Q: The target is Defensin-like protein 69 from Arabidopsis thaliana.

Target sequence: YDLFTGIGIDARTVPPTCYESCNATFQNPECNKMCVGLAYKDGSCIYPPPEVDGLPPKRPYFPRCCCNPIILSPPSP

Starting minibinder: GSLYYQLELNEIEYEDDDGKYTEHWLYLYDKNDNQTFLAIGRKYPNKLLKIWKNKKITGVSKKVIDLAFKIGLKMLKDLGYEYEVIQ

A model of the two together, with the target as the first chain:
């Protein structure tokens, strides 16, 4: 019974599912087609913004293809 | 108008030469499903989860960003993470 918010922010606990990396021949349209073909709502290539100050560099990050679940109805508690 | 958002916290597993680590990506979606990237966390085994905020956010008010970030941190605490926010 969380009476906390005057702003409507729902914290979703159903995260997207992320698959292989995107590349020059596998971008947002290809990712979306794959996700829809797997019965997700949609999908896109996701990576962090380059200007996150202080984040230590890692091996080259490629964007990841992440598929968003379909929201059919709220799950019953 | 009315401001309604959904907040998602995602966990992504990676591996580098130092072993396995996870990243935690905090996203905010508006009513039109526009995505805003709020923060990233990185967790190595036996270390605190380090969190970096995205400081270059546009299209969302600072009030919403601040509230969403606080909720994201609470989600991490509820999952059992100890964290530090990097300035």

A: All structures and binding outcomes here are computed, and none has been checked by experiment.

Q: What happens in round one, with E to Q at position 15, D to A at position 16 and W to L at position 52?

A: Computed binding stays about level. The edits remove two negative charges and shrink a side chain on the binder's fourth strand, but neither version has a reliable placement on the target.

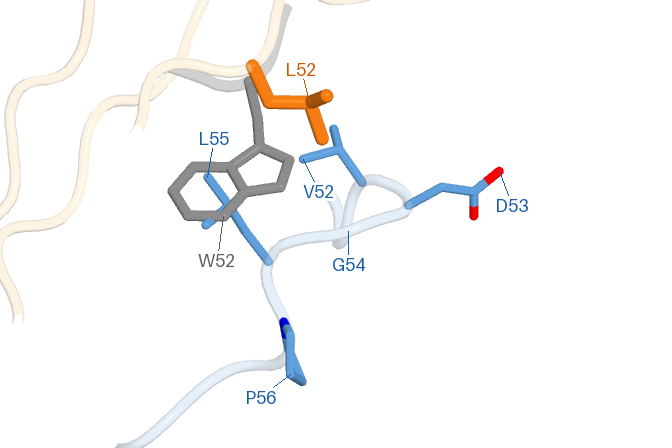
W to L at position 52 near target V52 to P56, with the old side chain gray, the new orange and the target blue. These views use one predicted model apiece and draw its polar contacts as dashes; a bond that most other predictions lack is treated as absent in the text.

Q: And Q to E at position 6, E to Q at position 8 and R to W at position 42?

A: Predicted binding is much the same. A negative charge shifts along the first strand and the third loses a positive one, with the pose still uncertain.

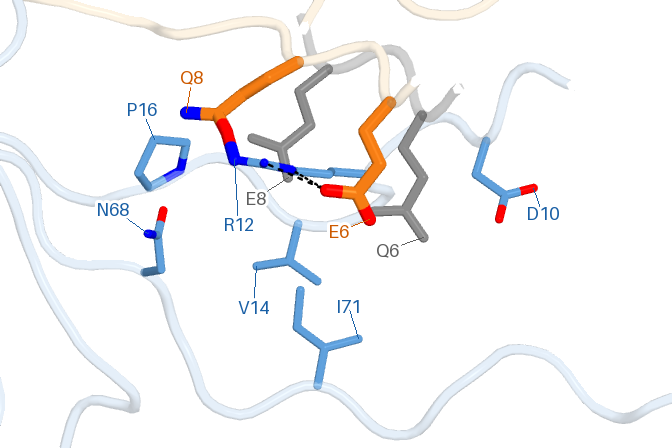
Q to E at position 6 and E to Q at position 8, with target D10, R12 and P16.

Q: What about E to Q at position 8, W to Y at position 52 and L to K at position 67?

A: Computed binding hardly moves. The helix trades a hydrophobic side chain for a charged one, but there are no dependable contacts to interpret.

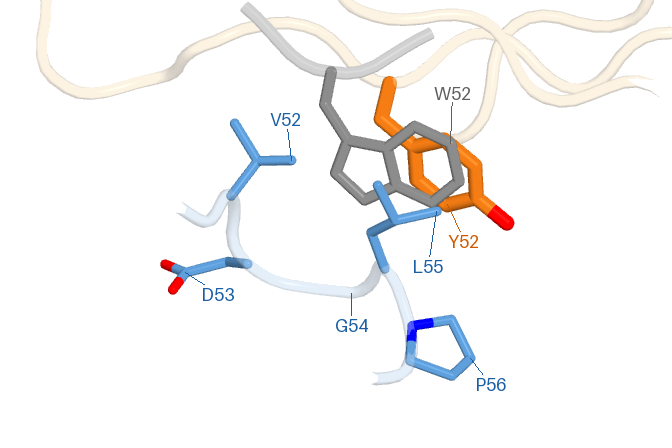
W to Y at position 52, with target V52 to P56.

Q: R to E at position 42, alone?

A: It is predicted to bind slightly worse. This reverses a third-strand charge, though without a settled pose the cause is unclear.

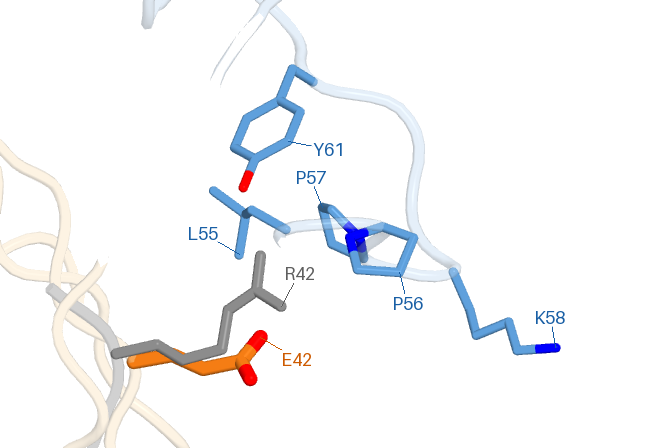
R to E at position 42, with target L55, P56 and K58.

Q: L to M at position 7, Y to T at position 14 and R to W at position 42?

A: Computed binding goes down. The first strand loses an aromatic side chain and the third gains one, but no single edit can be blamed.

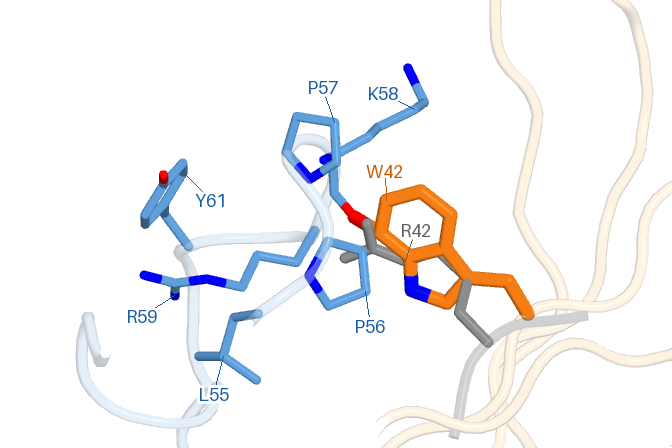
R to W at position 42, with target L55, K58 and Y61.

Q: I to F at position 12, I to N at position 40 and R to Y at position 42?

A: That makes a slightly poorer predicted binder. The strands gain two rings and a polar amide, and placement remains too uncertain to explain the dip.

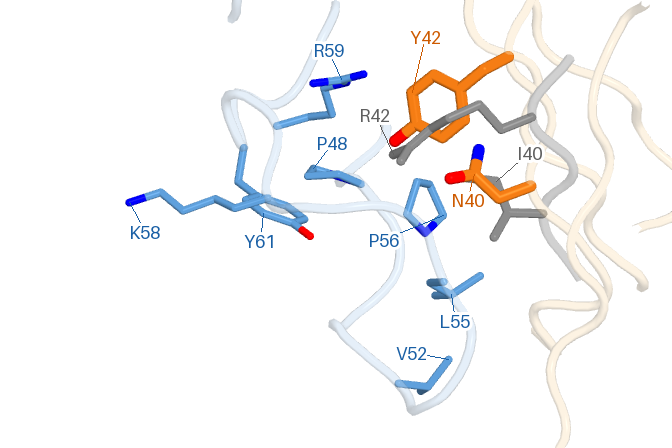
I to N at position 40 and R to Y at position 42, with target V52, L55 and K58.

Q: W to T at position 25?

A: Predicted binding is essentially unchanged. A large ring system on the second strand gives way to a small polar group, still without a clear docking site.

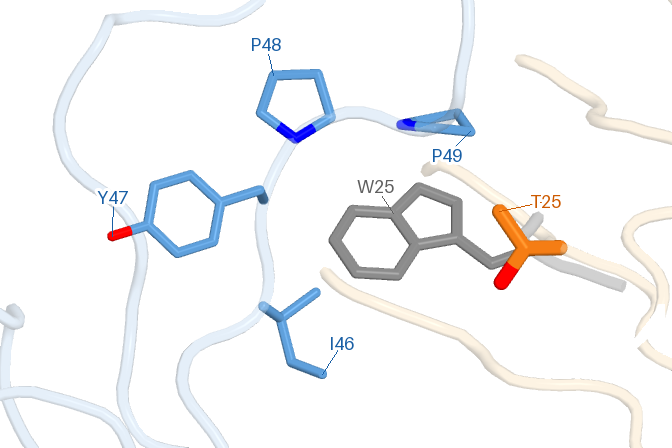
W to T at position 25, with target I46 to P49.

Q: Q to L at position 6?

A: Computed binding holds steady. Making this first-strand position hydrophobic does not settle the pose, and the starting sequence remains the best design so far.

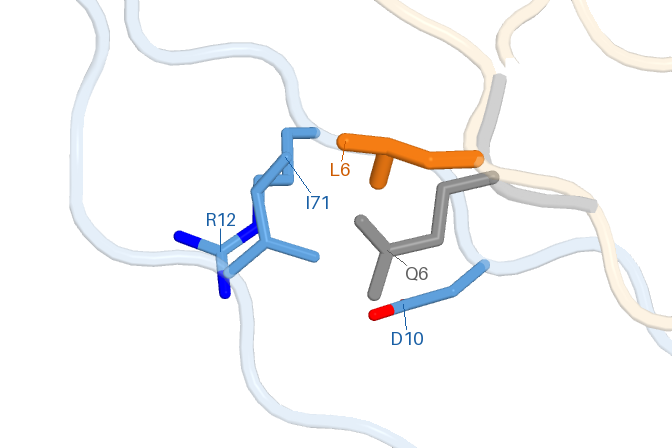
Q to L at position 6, with target D10, R12 and I71.

Q: What about E to Q at position 8, N to Y at position 10 and I to K at position 86?

A: This design is predicted to bind far better and becomes the best design so far. It now has a defined pose. On the binder's first strand, Q8 rests against target R12 and P16, while Y10 lies against target P16, I46 and C66. Binder K86, in a loop, makes no consistent contact.

Tyrosine plausibly covers that nonpolar patch better than the small, polar asparagine. Q8 also appears in two earlier rounds without a gain, which points toward Y10, although no variant isolates it.

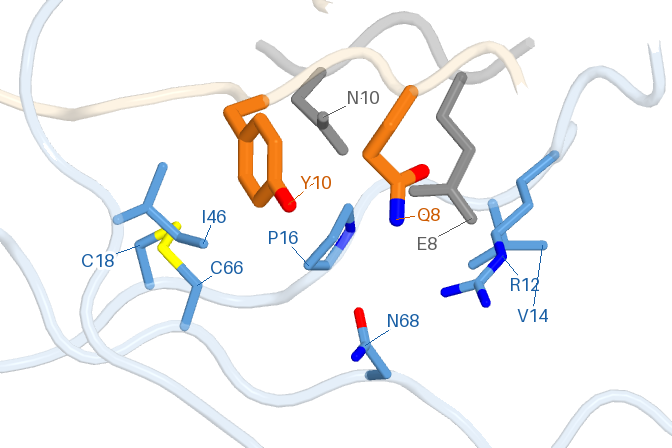
E to Q at position 8 and N to Y at position 10, with target R12, P16, I46 and C66.

Q: S to Y at position 2, Q to T at position 8 and E to P at position 11?

A: Computed binding goes up, and all three first-strand edits are kept. Binder S2 only grazes target F4, T5 and G6, whereas Y2 lies along target G6, I7 and G8 and hydrogen-bonds to the G8 backbone. Binder T8 keeps target P16 but loses R12 in this model, and P11 touches target P15 as the glutamate does.

Binder G1 and Y4 gain hydrogen bonds to target G6 and D10 respectively, and binder L3 meets target T5, while packing against target G8 by binder Y4 and against target A11 by binder L7 disappears. A better fit between the two strands may explain the gain, but the credit cannot be divided.

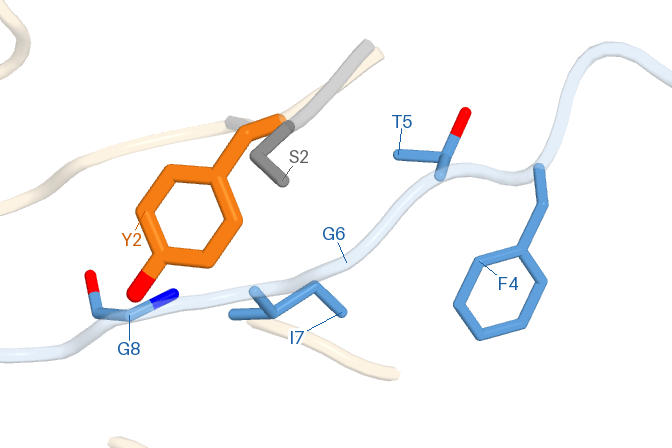
S to Y at position 2, with target F4 to G8.

Q: G to S at position 1?

A: It is a slightly better predicted binder, so S1 is carried forward. Glycine makes backbone hydrogen bonds with target F4 and G6. Serine keeps the G6 bond, drops F4 and adds hydrogen bonds to target D2 and T5. Its hydroxyl may help a little in securing the strand's end.

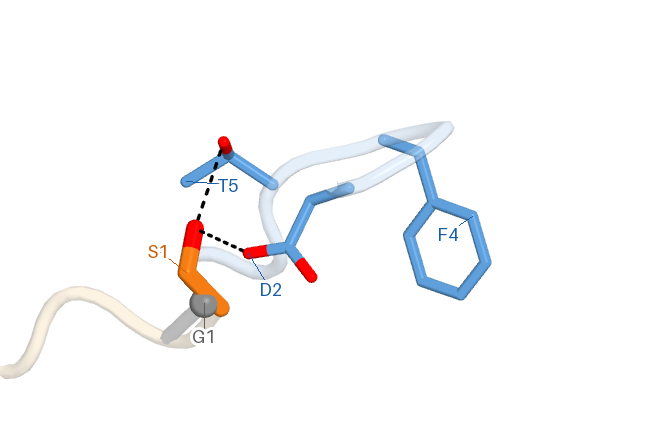
G to S at position 1, with target D2, F4 and T5.

Q: L to K at position 3, Y to I at position 27 and W to Y at position 52?

A: Computed binding goes down sharply, and the edits are dropped. Binder K3 keeps the backbone pairing with target G6 and G8 but loses leucine's contact with target T5. On the second strand, I27 still touches target I46, but lacks tyrosine's contact with P49 and hydrogen bond to the Y47 backbone. Binder Y52 retains target G54, L55 and P56, losing V52 and the bond to the G54 backbone.

Binder S1 also loses its hydrogen bonds. New contacts, including a salt bridge from binder D17 to target R59, apparently cannot make up for thinner packing at several sites.

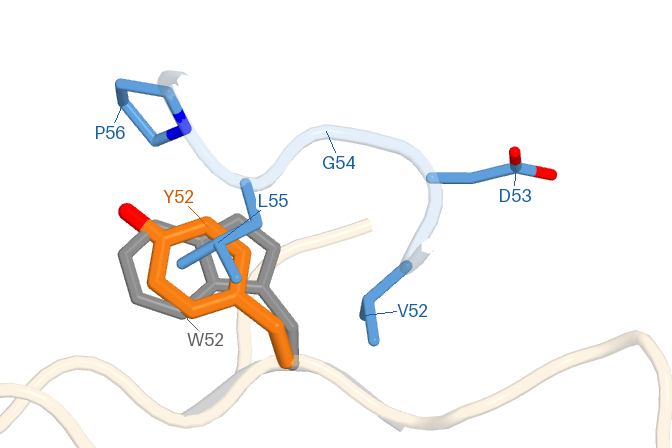
W to Y at position 52, with target V52 to P56.

Q: Y to K at position 5, L to D at position 7 and K to V at position 63?

A: The result is predicted to bind far worse and is set aside. Before the edits, binder Y5 and L7 both press on target I9, their backbones pairing with target G8, D10 and R12, while K63 on the helix touches target I7. Afterward, no reliable pose remains. Charges beside the hydrophobic I9 are a likely cause, and aspartate also suits strands poorly, but the edits are not separated.

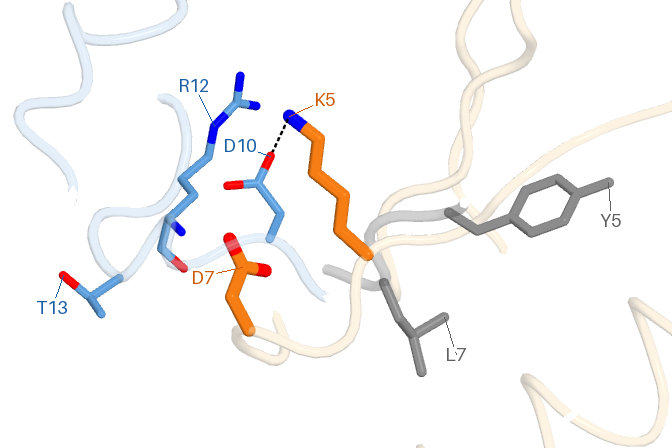
Y to K at position 5 and L to D at position 7, with target D10, R12 and T13 and the old binder overlaid on the new pose.

Q: Y to R at position 4?

A: Predicted binding is about the same, so Y4 stays. Tyrosine touches and hydrogen-bonds to target D10; arginine forms a salt bridge with it and a hydrogen bond to target Y1. The binder's tip rearranges, with S1 trading its hydrogen bonds for one to the target G8 backbone. Either side chain seems an adequate partner for the aspartate.

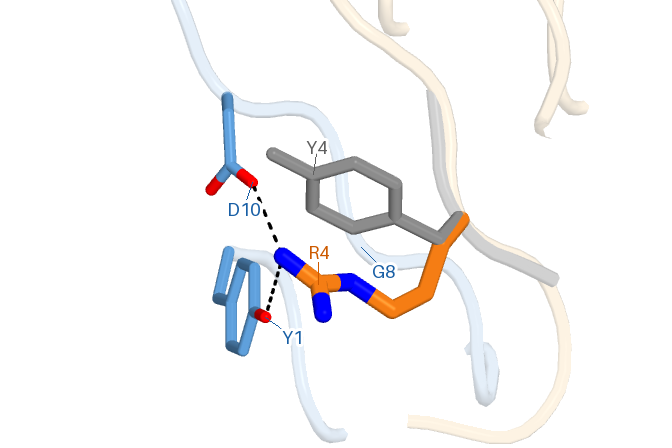
Y to R at position 4, with target Y1, G8 and D10.

Q: W to Y at position 52, alone?

A: Computed binding barely changes, and W52 is retained. Tyrosine covers target V52, G54 and L55, giving up P56 and the G54 hydrogen bond, while binder I40 picks up target V52. A smaller aromatic seems sufficient, so the large drop in round twelve probably involves position 3, position 27 or the combination. Binder S1 again loses its hydrogen bonds at no clear cost, suggesting they matter little.

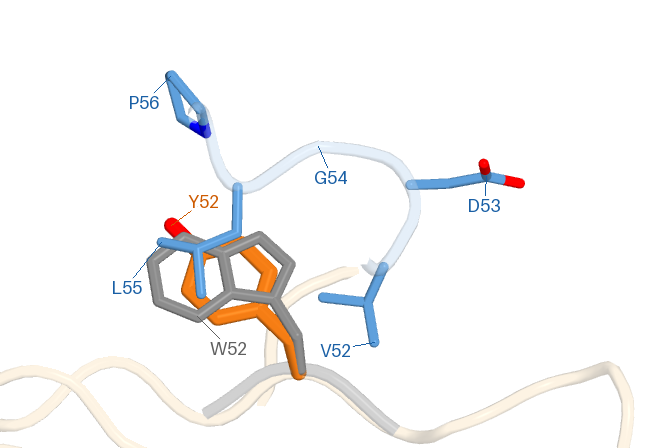
W to Y at position 52, with target V52 to P56.

Q: Which design is best overall?

A: The one from round eleven, carrying S1, Y2, T8, Y10, P11 and K86. It has a confidently modeled interface and is predicted to bind far better than the start.

Final sequence: SYLYYQLTLYPIEYEDDDGKYTEHWLYLYDKNDNQTFLAIGRKYPNKLLKIWKNKKITGVSKKVIDLAFKIGLKMLKDLGYEYEVKQ

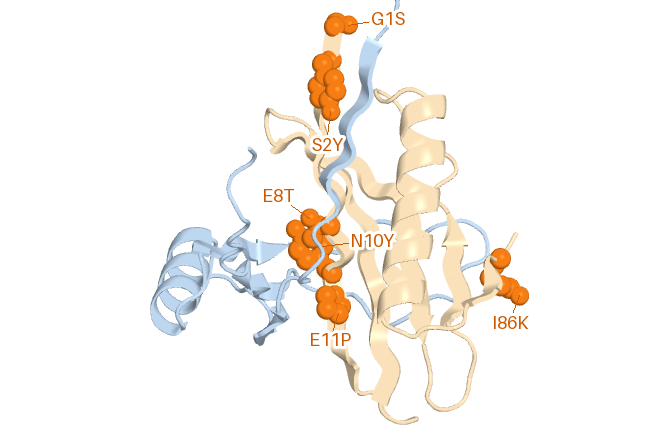
The final complex, with the target pale blue, the binder pale orange and side chains that differ from the start as orange spheres.

Q: What does this target want from a binder?

A: The predictions favor a first strand that pairs its backbone with target G6, G8, D10 and R12. Around it they favor nonpolar surfaces: binder Y2 and V64 on target I7, and binder Y5, L7, L67 and I71 on target I9. Binder position 4 accepts tyrosine or arginine opposite target D10.

They also favor aromatics on the target's other nonpolar patches: binder Y10 against P16, C18, I46 and C66, and binder W25, Y27, F37 and either W52 or Y52 along the proline-rich stretch from I46 to P56. Binder D16, R42 and Y44 surround target K58. Edits at positions 16, 25 and 42 come only before a pose emerges, so they say little about this interface.

The changes to avoid, judging from combined edits, are charges at binder positions 3, 5 and 7 and loss of the tyrosine at position 27.